Mutations in a minibinder against ribosomal protein eL27

The target is the large ribosomal subunit protein eL27 from Alveolata.

Target sequence: MAKFLKYGRVVILLQGRFAGKKAVIVKSSEDGTKDRKFGHVLVAGVERSPKKVTKRMGSKKIQKRTSVKPFIKYVNLNHIMPTRYSVKELCDFKELVKEDKIKNNAKSEVRDTLKKVFVEKYRTINPEEKSASHTKFFFSKLRF

Starting minibinder sequence: QKESEEELRKRIKTYLKFMKEDNKKLGDEFKKKVSKKKFKSFDEFRKVFYKFLDENEEAWDPPQ

Backbone model:
Amino acid sequence: MAKFLKYGRVVILLQGRFAGKKAVIVKSSEDGTKDRKFGHVLVAGVERSPKKVTKRMGSKKIQKRTSVKPFIKYVNLNHIMPTRYSVKELCDFKELVKEDKIKNNAKSEVRDTLKKVFVEKYRTINPEEKSASHTKFFFSKLRF
Amino acid sequence: QKESEEELRKRIKTYLKFMKEDNKKLGDEFKKKVSKKKFKSFDEFRKVFYKFLDENEEAWDPPQ
């Protein structure tokens, strides 16, 4: 289980407000912590996915379509499913998602920073890189 | 672990649905493997799932 639930793994949330949404593991606490005595993960995810854009679109249309709504949540291990995708190298999630800020009522600041980073990374996907398919998967909606 | 039998079946069905979304071939194969099994808890199901992933690691998580 530990090798499938590591930093950078894309997971699907199975329950709660964000059921069906994709997220990346930022930190795993498989045996729990003082605050949460059950196995859990800290995830950063995409609540509202960006839309497709083309290079022919004007900058104003691109800005509107690439809007991303991120979320941050501690999630029970029983409420996630690992996927084969990893976005470990998308950005430095350890620096962007600091538990101290989340605990100190600065969660909105972390989400605002994530939003800016996610928008930039989505707009600059290099299709020649092998990681491009993983990044596209992370930002796409699940099809039902 | 305090799930009713119906709630457990529903959660397993959702899990299998998402697995097929991730990897249709392995998802279909795993669904066949577990379709005849009756699980007492989601933890029991999850252990079988992770064992399957471990046995099929190259197909599920190929080197980048």

All structures and rankings here are predictions, with no measured affinity behind them.

The first variant, E57V+A59G, ranks worse than its parent, meaning the best design so far, here the starting sequence. Glu57, in binder helix 3, forms a salt bridge with target Lys3, whereas Ala59 has no stable contact. Valine cannot pair with the lysine and glycine tends to loosen a helix, so either may explain why the complex is no longer predicted with confidence.

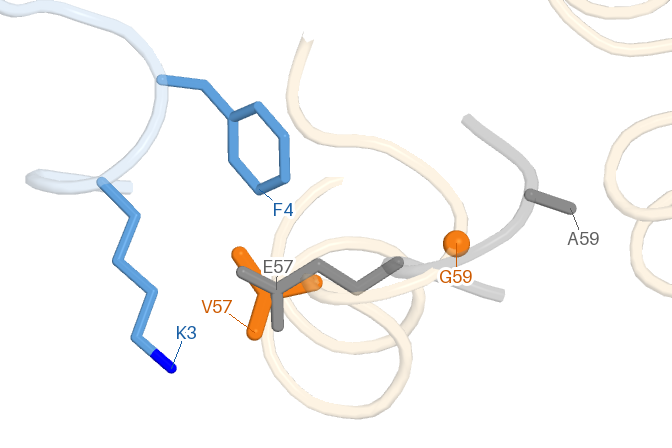
E57V+A59G beside target Lys3 and Phe4, with old side chains in gray, new ones in orange and target residues in blue. Throughout, dashed lines are the polar contacts of just the one model drawn; a bond that most other predictions lack is treated as absent in the text.

F18G+Y50L also ranks worse. In binder helix 1, Phe18 lies against a hydrophobic patch formed by target Ile12, Leu14, Met81, Leu142 and Phe144. From helix 3, Tyr50 covers target Met1, Phe4, Leu5 and Pro82. The variant has no reliable placement, probably because glycine leaves the patch bare and leucine offers less surface than the tyrosine ring.

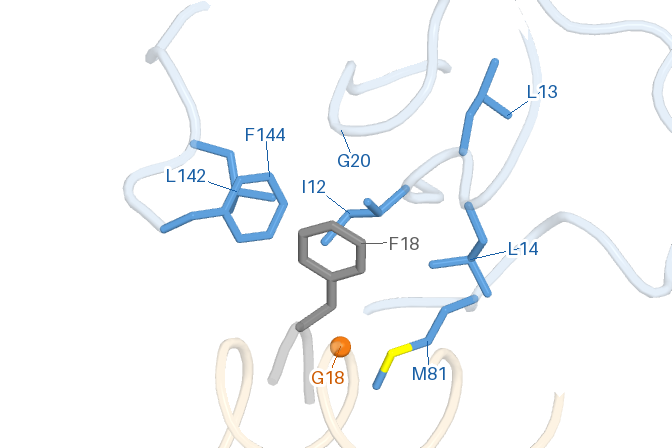
F18G with target Ile12, Leu14, Met81, Leu142 and Phe144.

With F18E+M19I the design ranks worse, and its position on the target is uncertain. Binder Met19 only grazes target Met81, so the likelier cause is the exchange of Phe18 for a carboxylate, which is costly to bury among nonpolar side chains. The paired mutations leave this unproven.

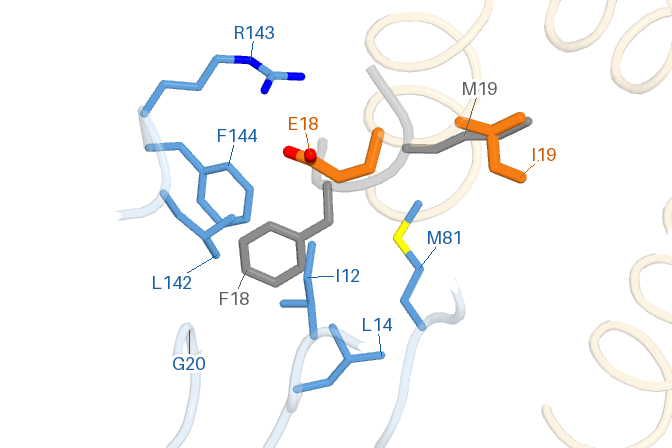
F18E+M19I near target Ile12, Leu14, Met81 and Phe144.

L53W+D54A ranks worse than the parent. In binder helix 3, Leu53 rests on target Phe4 and Asp54 pairs with target Lys3. Tryptophan may be too bulky here, and alanine gives up the charge pair, but no dependable model of the complex emerges to distinguish these effects.

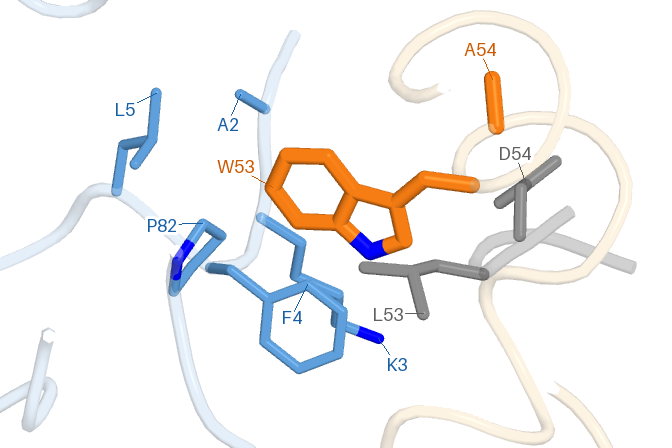
L53W+D54A beside target Lys3 and Phe4.

The variant D22S+W60F+D61L ranks better and becomes the parent. Binder Asp22 had touched target Thr83 and hydrogen-bonded to the Arg84 backbone, whereas Ser22 only brushes Arg84. Binder Trp60 had spread across target Phe4, Arg9, Pro82, Thr83 and Arg84, while the smaller Phe60 meets Phe4 and Arg84 lightly. In the loop after helix 3, Leu61 replaces the salt bridge from Asp61 to target Arg9 with nonpolar contact on target Phe4.

The binder also shifts. Its Thr14 reaches target Met81, and its Tyr15 gains contact with Pro82 and a hydrogen bond to the Ile80 backbone. Meanwhile, binder Lys17 leaves target Phe144, and Phe18 leaves Ile12 and Leu14. The gain may come from this reseating or from the leucine's packing, and no single mutation can be credited.

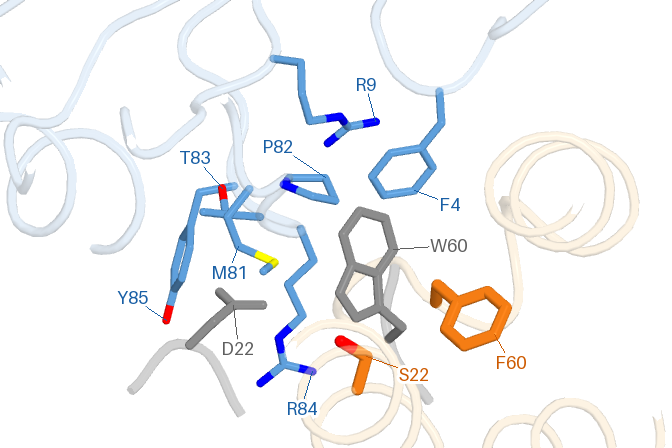
W60F and D22S with target Phe4, Arg9, Pro82, Thr83 and Arg84.

L53M+D54L ranks far worse, with no trustworthy pose. In this parent, binder Asp54 sits against target Ala2 and Lys3 and hydrogen-bonds to the backbone of Lys3 and Phe4. A leucine side chain cannot make these bonds, which may matter more than the milder swap of Leu53 for methionine beside target Phe4.

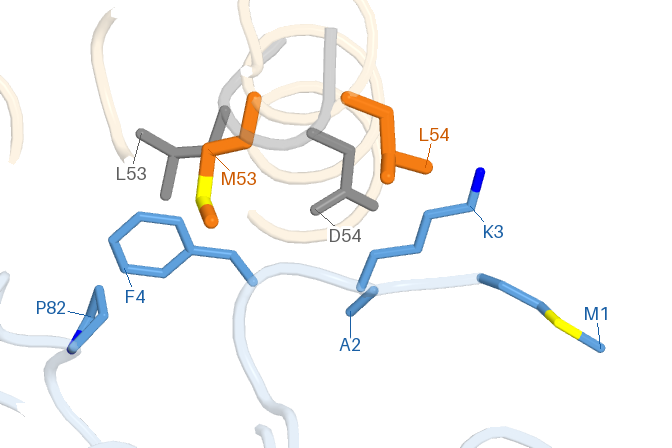
L53M+D54L laid onto the parent's pose, near target Ala2, Lys3 and Phe4.

For S22Y+E57K, the ranking is worse and the binder is not confidently placed. Binder Glu57 now lies on target Phe4 and forms salt bridges with Lys6 and Arg9, so a lysine would be expected to turn attraction into repulsion. Tyrosine also adds considerable bulk where binder Ser22 just reaches target Arg84.

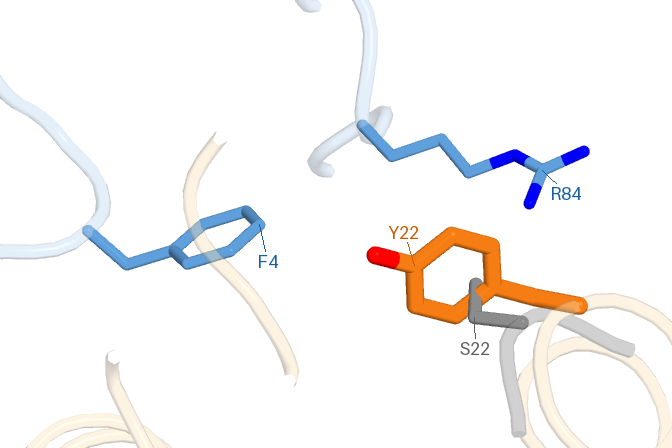
S22Y laid onto the parent's pose, with target Phe4 and Arg84.

T14N+Y15F+L61F ranks worse as well. Binder Asn14 loses the threonine's contact with target Met81. Phe15 stays on target Leu14 and Met81 but loses Pro82 and, lacking a hydroxyl, the bond to the Ile80 backbone. Phe61 keeps target Phe4 and adds Arg9 and Arg84. The pose moves, returning binder Lys17 to target Phe144 and Phe18 to Ile12 and Leu14, while Phe18 leaves Pro82 and Thr83 and binder Arg46 leaves target Leu77. These exchanges do not single out a cause.

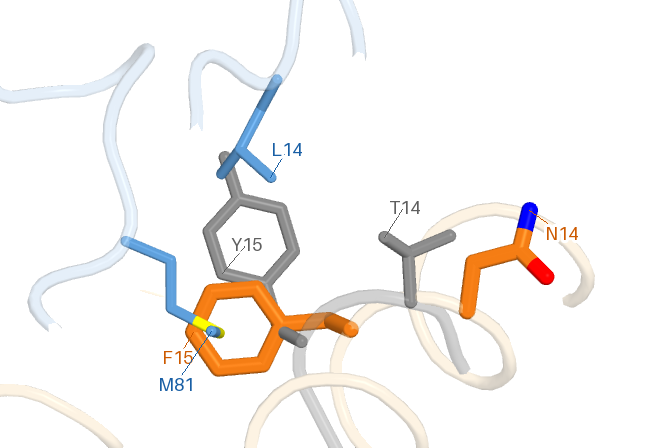
Y15F and T14N beside target Leu14 and Met81, with the parent laid onto the new pose.

The pair L53F+D54E ranks far worse and yields no convincing complex. Phenylalanine at binder position 53 may crowd target Phe4. Glutamate retains the charge of Asp54, but its extra methylene may spoil the short-range bonds to the backbone of target Lys3 and Phe4 in this pose.

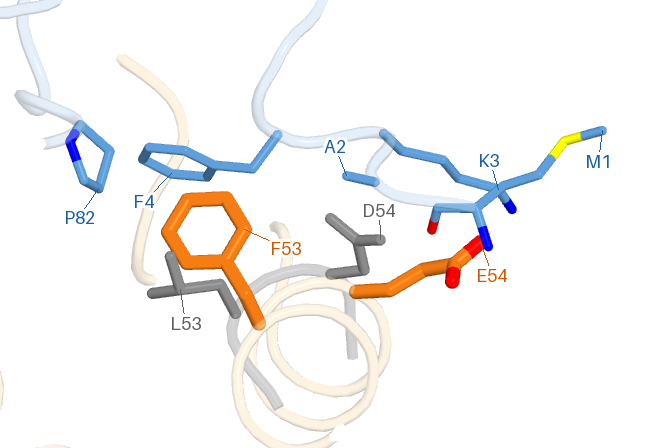
L53F+D54E laid onto the parent's pose, near target Ala2, Lys3 and Phe4.

F49W+P62W ranks worse. Binder Phe49, in helix 3, had rested on target Pro82, but Trp49 only skims Met81. Binder Pro62 had lain against target Arg84 and His134, and Trp62 finds no lasting partner. The binder moves, bringing Lys17 to target Phe144 and Phe18 to Ile12 and Gly20, while Thr14 loses target Met81 and Tyr15 loses Ile80 and Pro82. Neither larger side chain appears to fit its site.

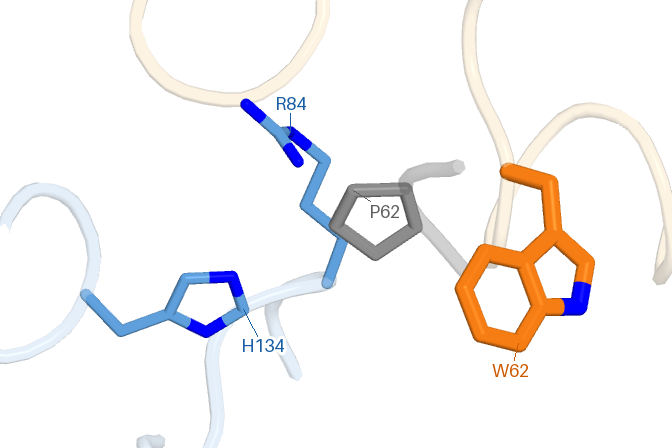
P62W with target Arg84 and His134.

Combining T14I+Y15S+D54E gives a variant that ranks worse and has no well-defined pose. Serine removes the ring of binder Tyr15 from target Leu14, Met81 and Pro82, and is probably too short to reach the Ile80 backbone. Isoleucine at binder position 14 could in principle still suit target Met81, while Glu54 may again disturb the backbone bonds of the aspartate.

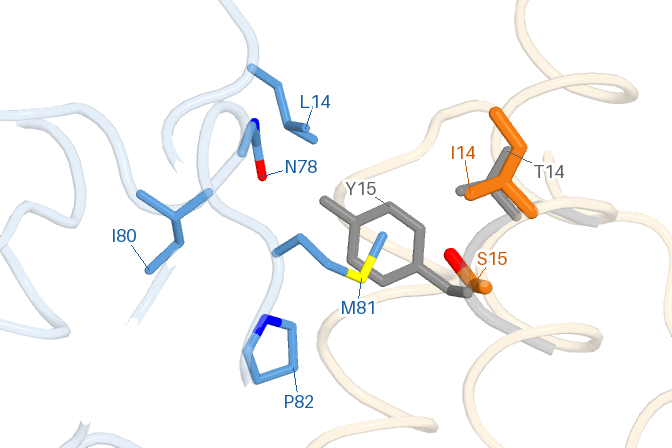
Y15S and T14I laid onto the parent's pose, with target Leu14, Ile80, Met81 and Pro82.

K13R+F18Y+Q64D ranks better and is carried forward. Binder Phe18 had been lying on target Met81, Pro82 and Thr83, whereas Tyr18 occupies the patch of Ile12, Leu14, Gly20, Met81, Leu142 and Phe144. Binder position 13 has no persistent contact before or after, and Asp64 drops the backbone hydrogen bond that Gln64 made with target Lys130.

In the shifted pose, binder Lys17, Met19 and Ser22 gain target Phe144, Met81 and Phe137, respectively. Binder Thr14 loses Met81, and Tyr15 loses Pro82 and its bond to Ile80. The tyrosine at position 18 is a plausible source of the gain, although it is not tested alone, and phenylalanine reaches much of this patch in variants that rank worse.

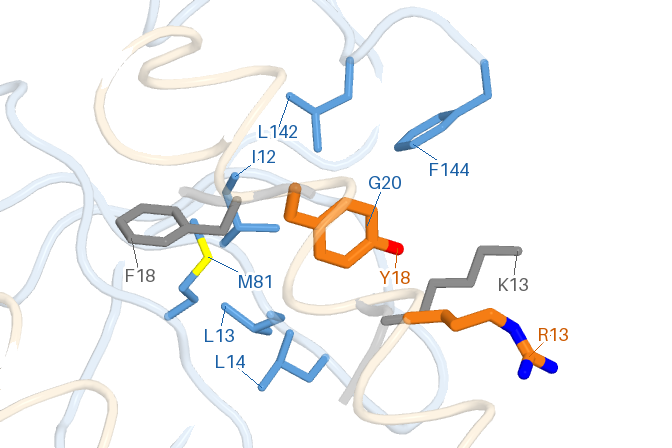
F18Y and K13R with target Ile12, Leu14, Gly20, Met81, Leu142 and Phe144, the parent laid onto the new pose.

Y15W+R46K+D54P ranks far worse, leaving the binding mode unresolved. Tryptophan enlarges the binder ring that sits on target Leu14 and Met81. Lysine lacks the guanidinium group of binder Arg46, which hydrogen-bonds to target Asn78 and the Leu77 backbone. Proline removes the salt bridge that Asp54 makes with target Lys3 in this parent and is likely to distort helix 3.

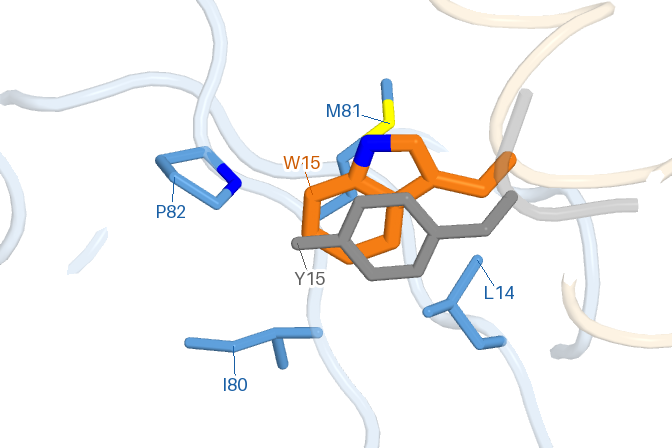
Y15W beside target Leu14, Ile80, Met81 and Pro82.

With K10R+D54E the design ranks better, and both mutations are kept. Binder position 10 has no regular contact as either lysine or arginine. Glu54 exchanges the aspartate's salt bridge to target Lys3 for packing against Phe4. Elsewhere, binder Glu21 gains a hydrogen bond to the target Arg143 backbone, Phe49 reaches Met81 and Pro62 reaches Arg84. The earlier variants containing D54E had different accompanying mutations and a parent in which Asp54 bonded to the target backbone. Either difference could explain why glutamate is accepted here.

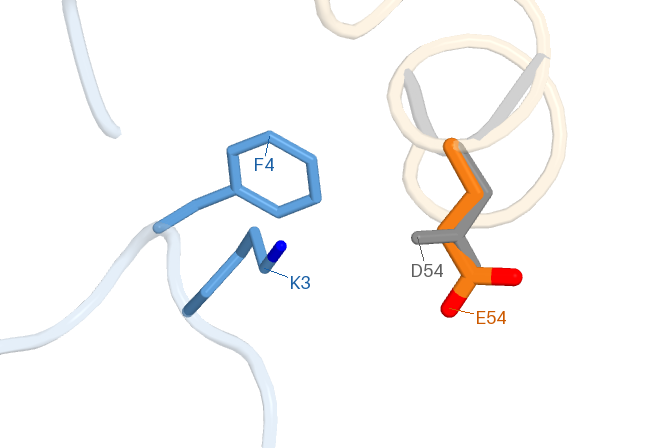
D54E with target Lys3 and Phe4.

The next variant, Y15F+F42R, ranks better and replaces the parent. Binder Phe15 retains the tyrosine's contacts with target Leu14 and Met81. At binder position 42, in helix 3, arginine trades the phenylalanine's contact with target Leu14 for a hydrogen bond to Gln15, and binder Arg11 now bonds to Gln15 too. These polar contacts may account for the gain. Unlike the earlier use of Y15F, this one sacrifices no bond to target Ile80, since the parent already lacks it.

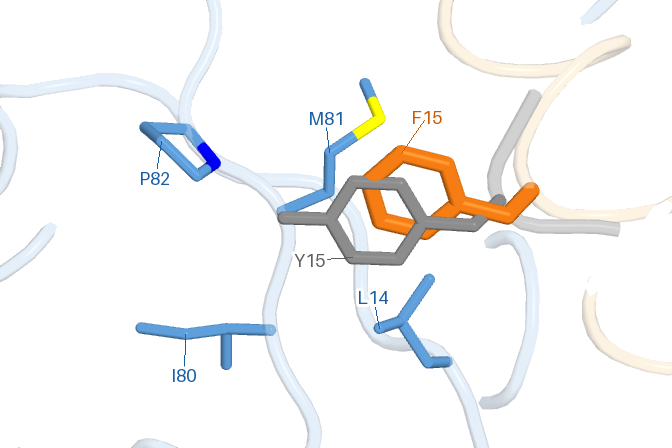
Y15F near target Leu14, Ile80, Met81 and Pro82.

F15Y+S22D+L61D, which restores starting residues, ranks far worse. Binder Tyr15 keeps target Met81 and bonds to the Pro82 backbone but leaves Leu14. Asp22 gives up the serine's contacts with target Thr83 and Phe137 for a salt bridge to Arg84 and a hydrogen bond to Tyr85. Asp61 loses target Phe4 and only glances off Arg84. Binder Tyr18 moves toward target Thr83, Arg84 and Phe137, away from Leu14, Gly20 and Phe144. The new polar bonds apparently fail to compensate for the lost hydrophobic packing.

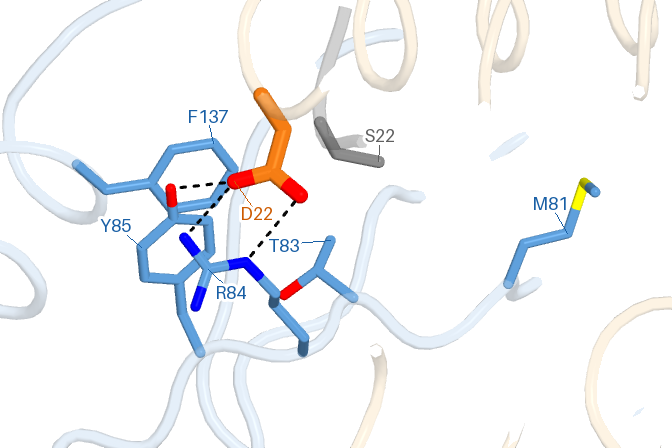
S22D with target Thr83, Arg84, Tyr85 and Phe137.

The best design overall is the Y15F+F42R variant, which ranks far better than the start and has a confidently predicted interface. In full, it carries K10R+K13R+Y15F+F18Y+D22S+F42R+D54E+W60F+D61L+Q64D.

Final minibinder sequence: QKESEEELRRRIRTFLKYMKESNKKLGDEFKKKVSKKKFKSRDEFRKVFYKFLEENEEAFLPPD

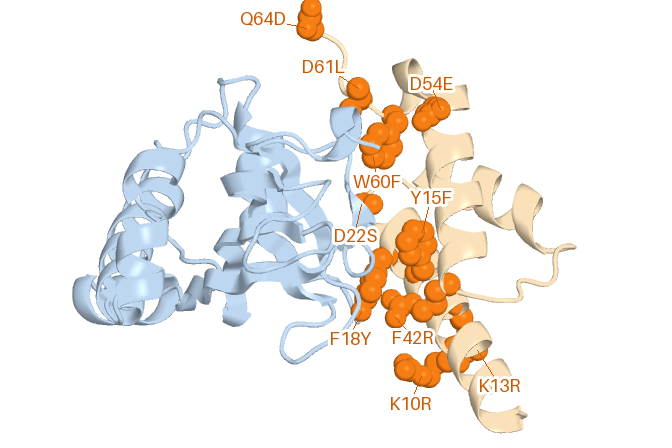
The final complex, with the target in pale blue, the binder in pale orange and side chains that differ from the start as orange spheres.

The predictions favor a binder that covers two nonpolar regions of eL27. The patch around target Ile12, Leu14, Met81, Leu142 and Phe144 takes an aromatic residue at binder position 18, tyrosine in the best design, flanked by Phe15, Met19 and Lys17. The region around target Phe4 and Pro82 takes binder Phe49, Tyr50, Leu53, Phe60 and Leu61. At the margins, the models favor arginines at binder positions 11, 42 and 46 for target Gln15 and Asn78, glutamate at 57 for Lys3, an acidic residue at 54 whose preferred length may depend on the pose, and a small serine at 22.

The predictions disfavor glycine or glutamate at binder position 18, serine at 15, valine or lysine at 57, and nonpolar residues or proline at 54. Variants with larger side chains at 49, 53 or 62, tryptophan at 15 or tyrosine at 22 also rank worse, as does the one restoring aspartates at 22 and 61. Because every variant combines mutations, these preferences are inferred from combinations and remain uncertain for any single position.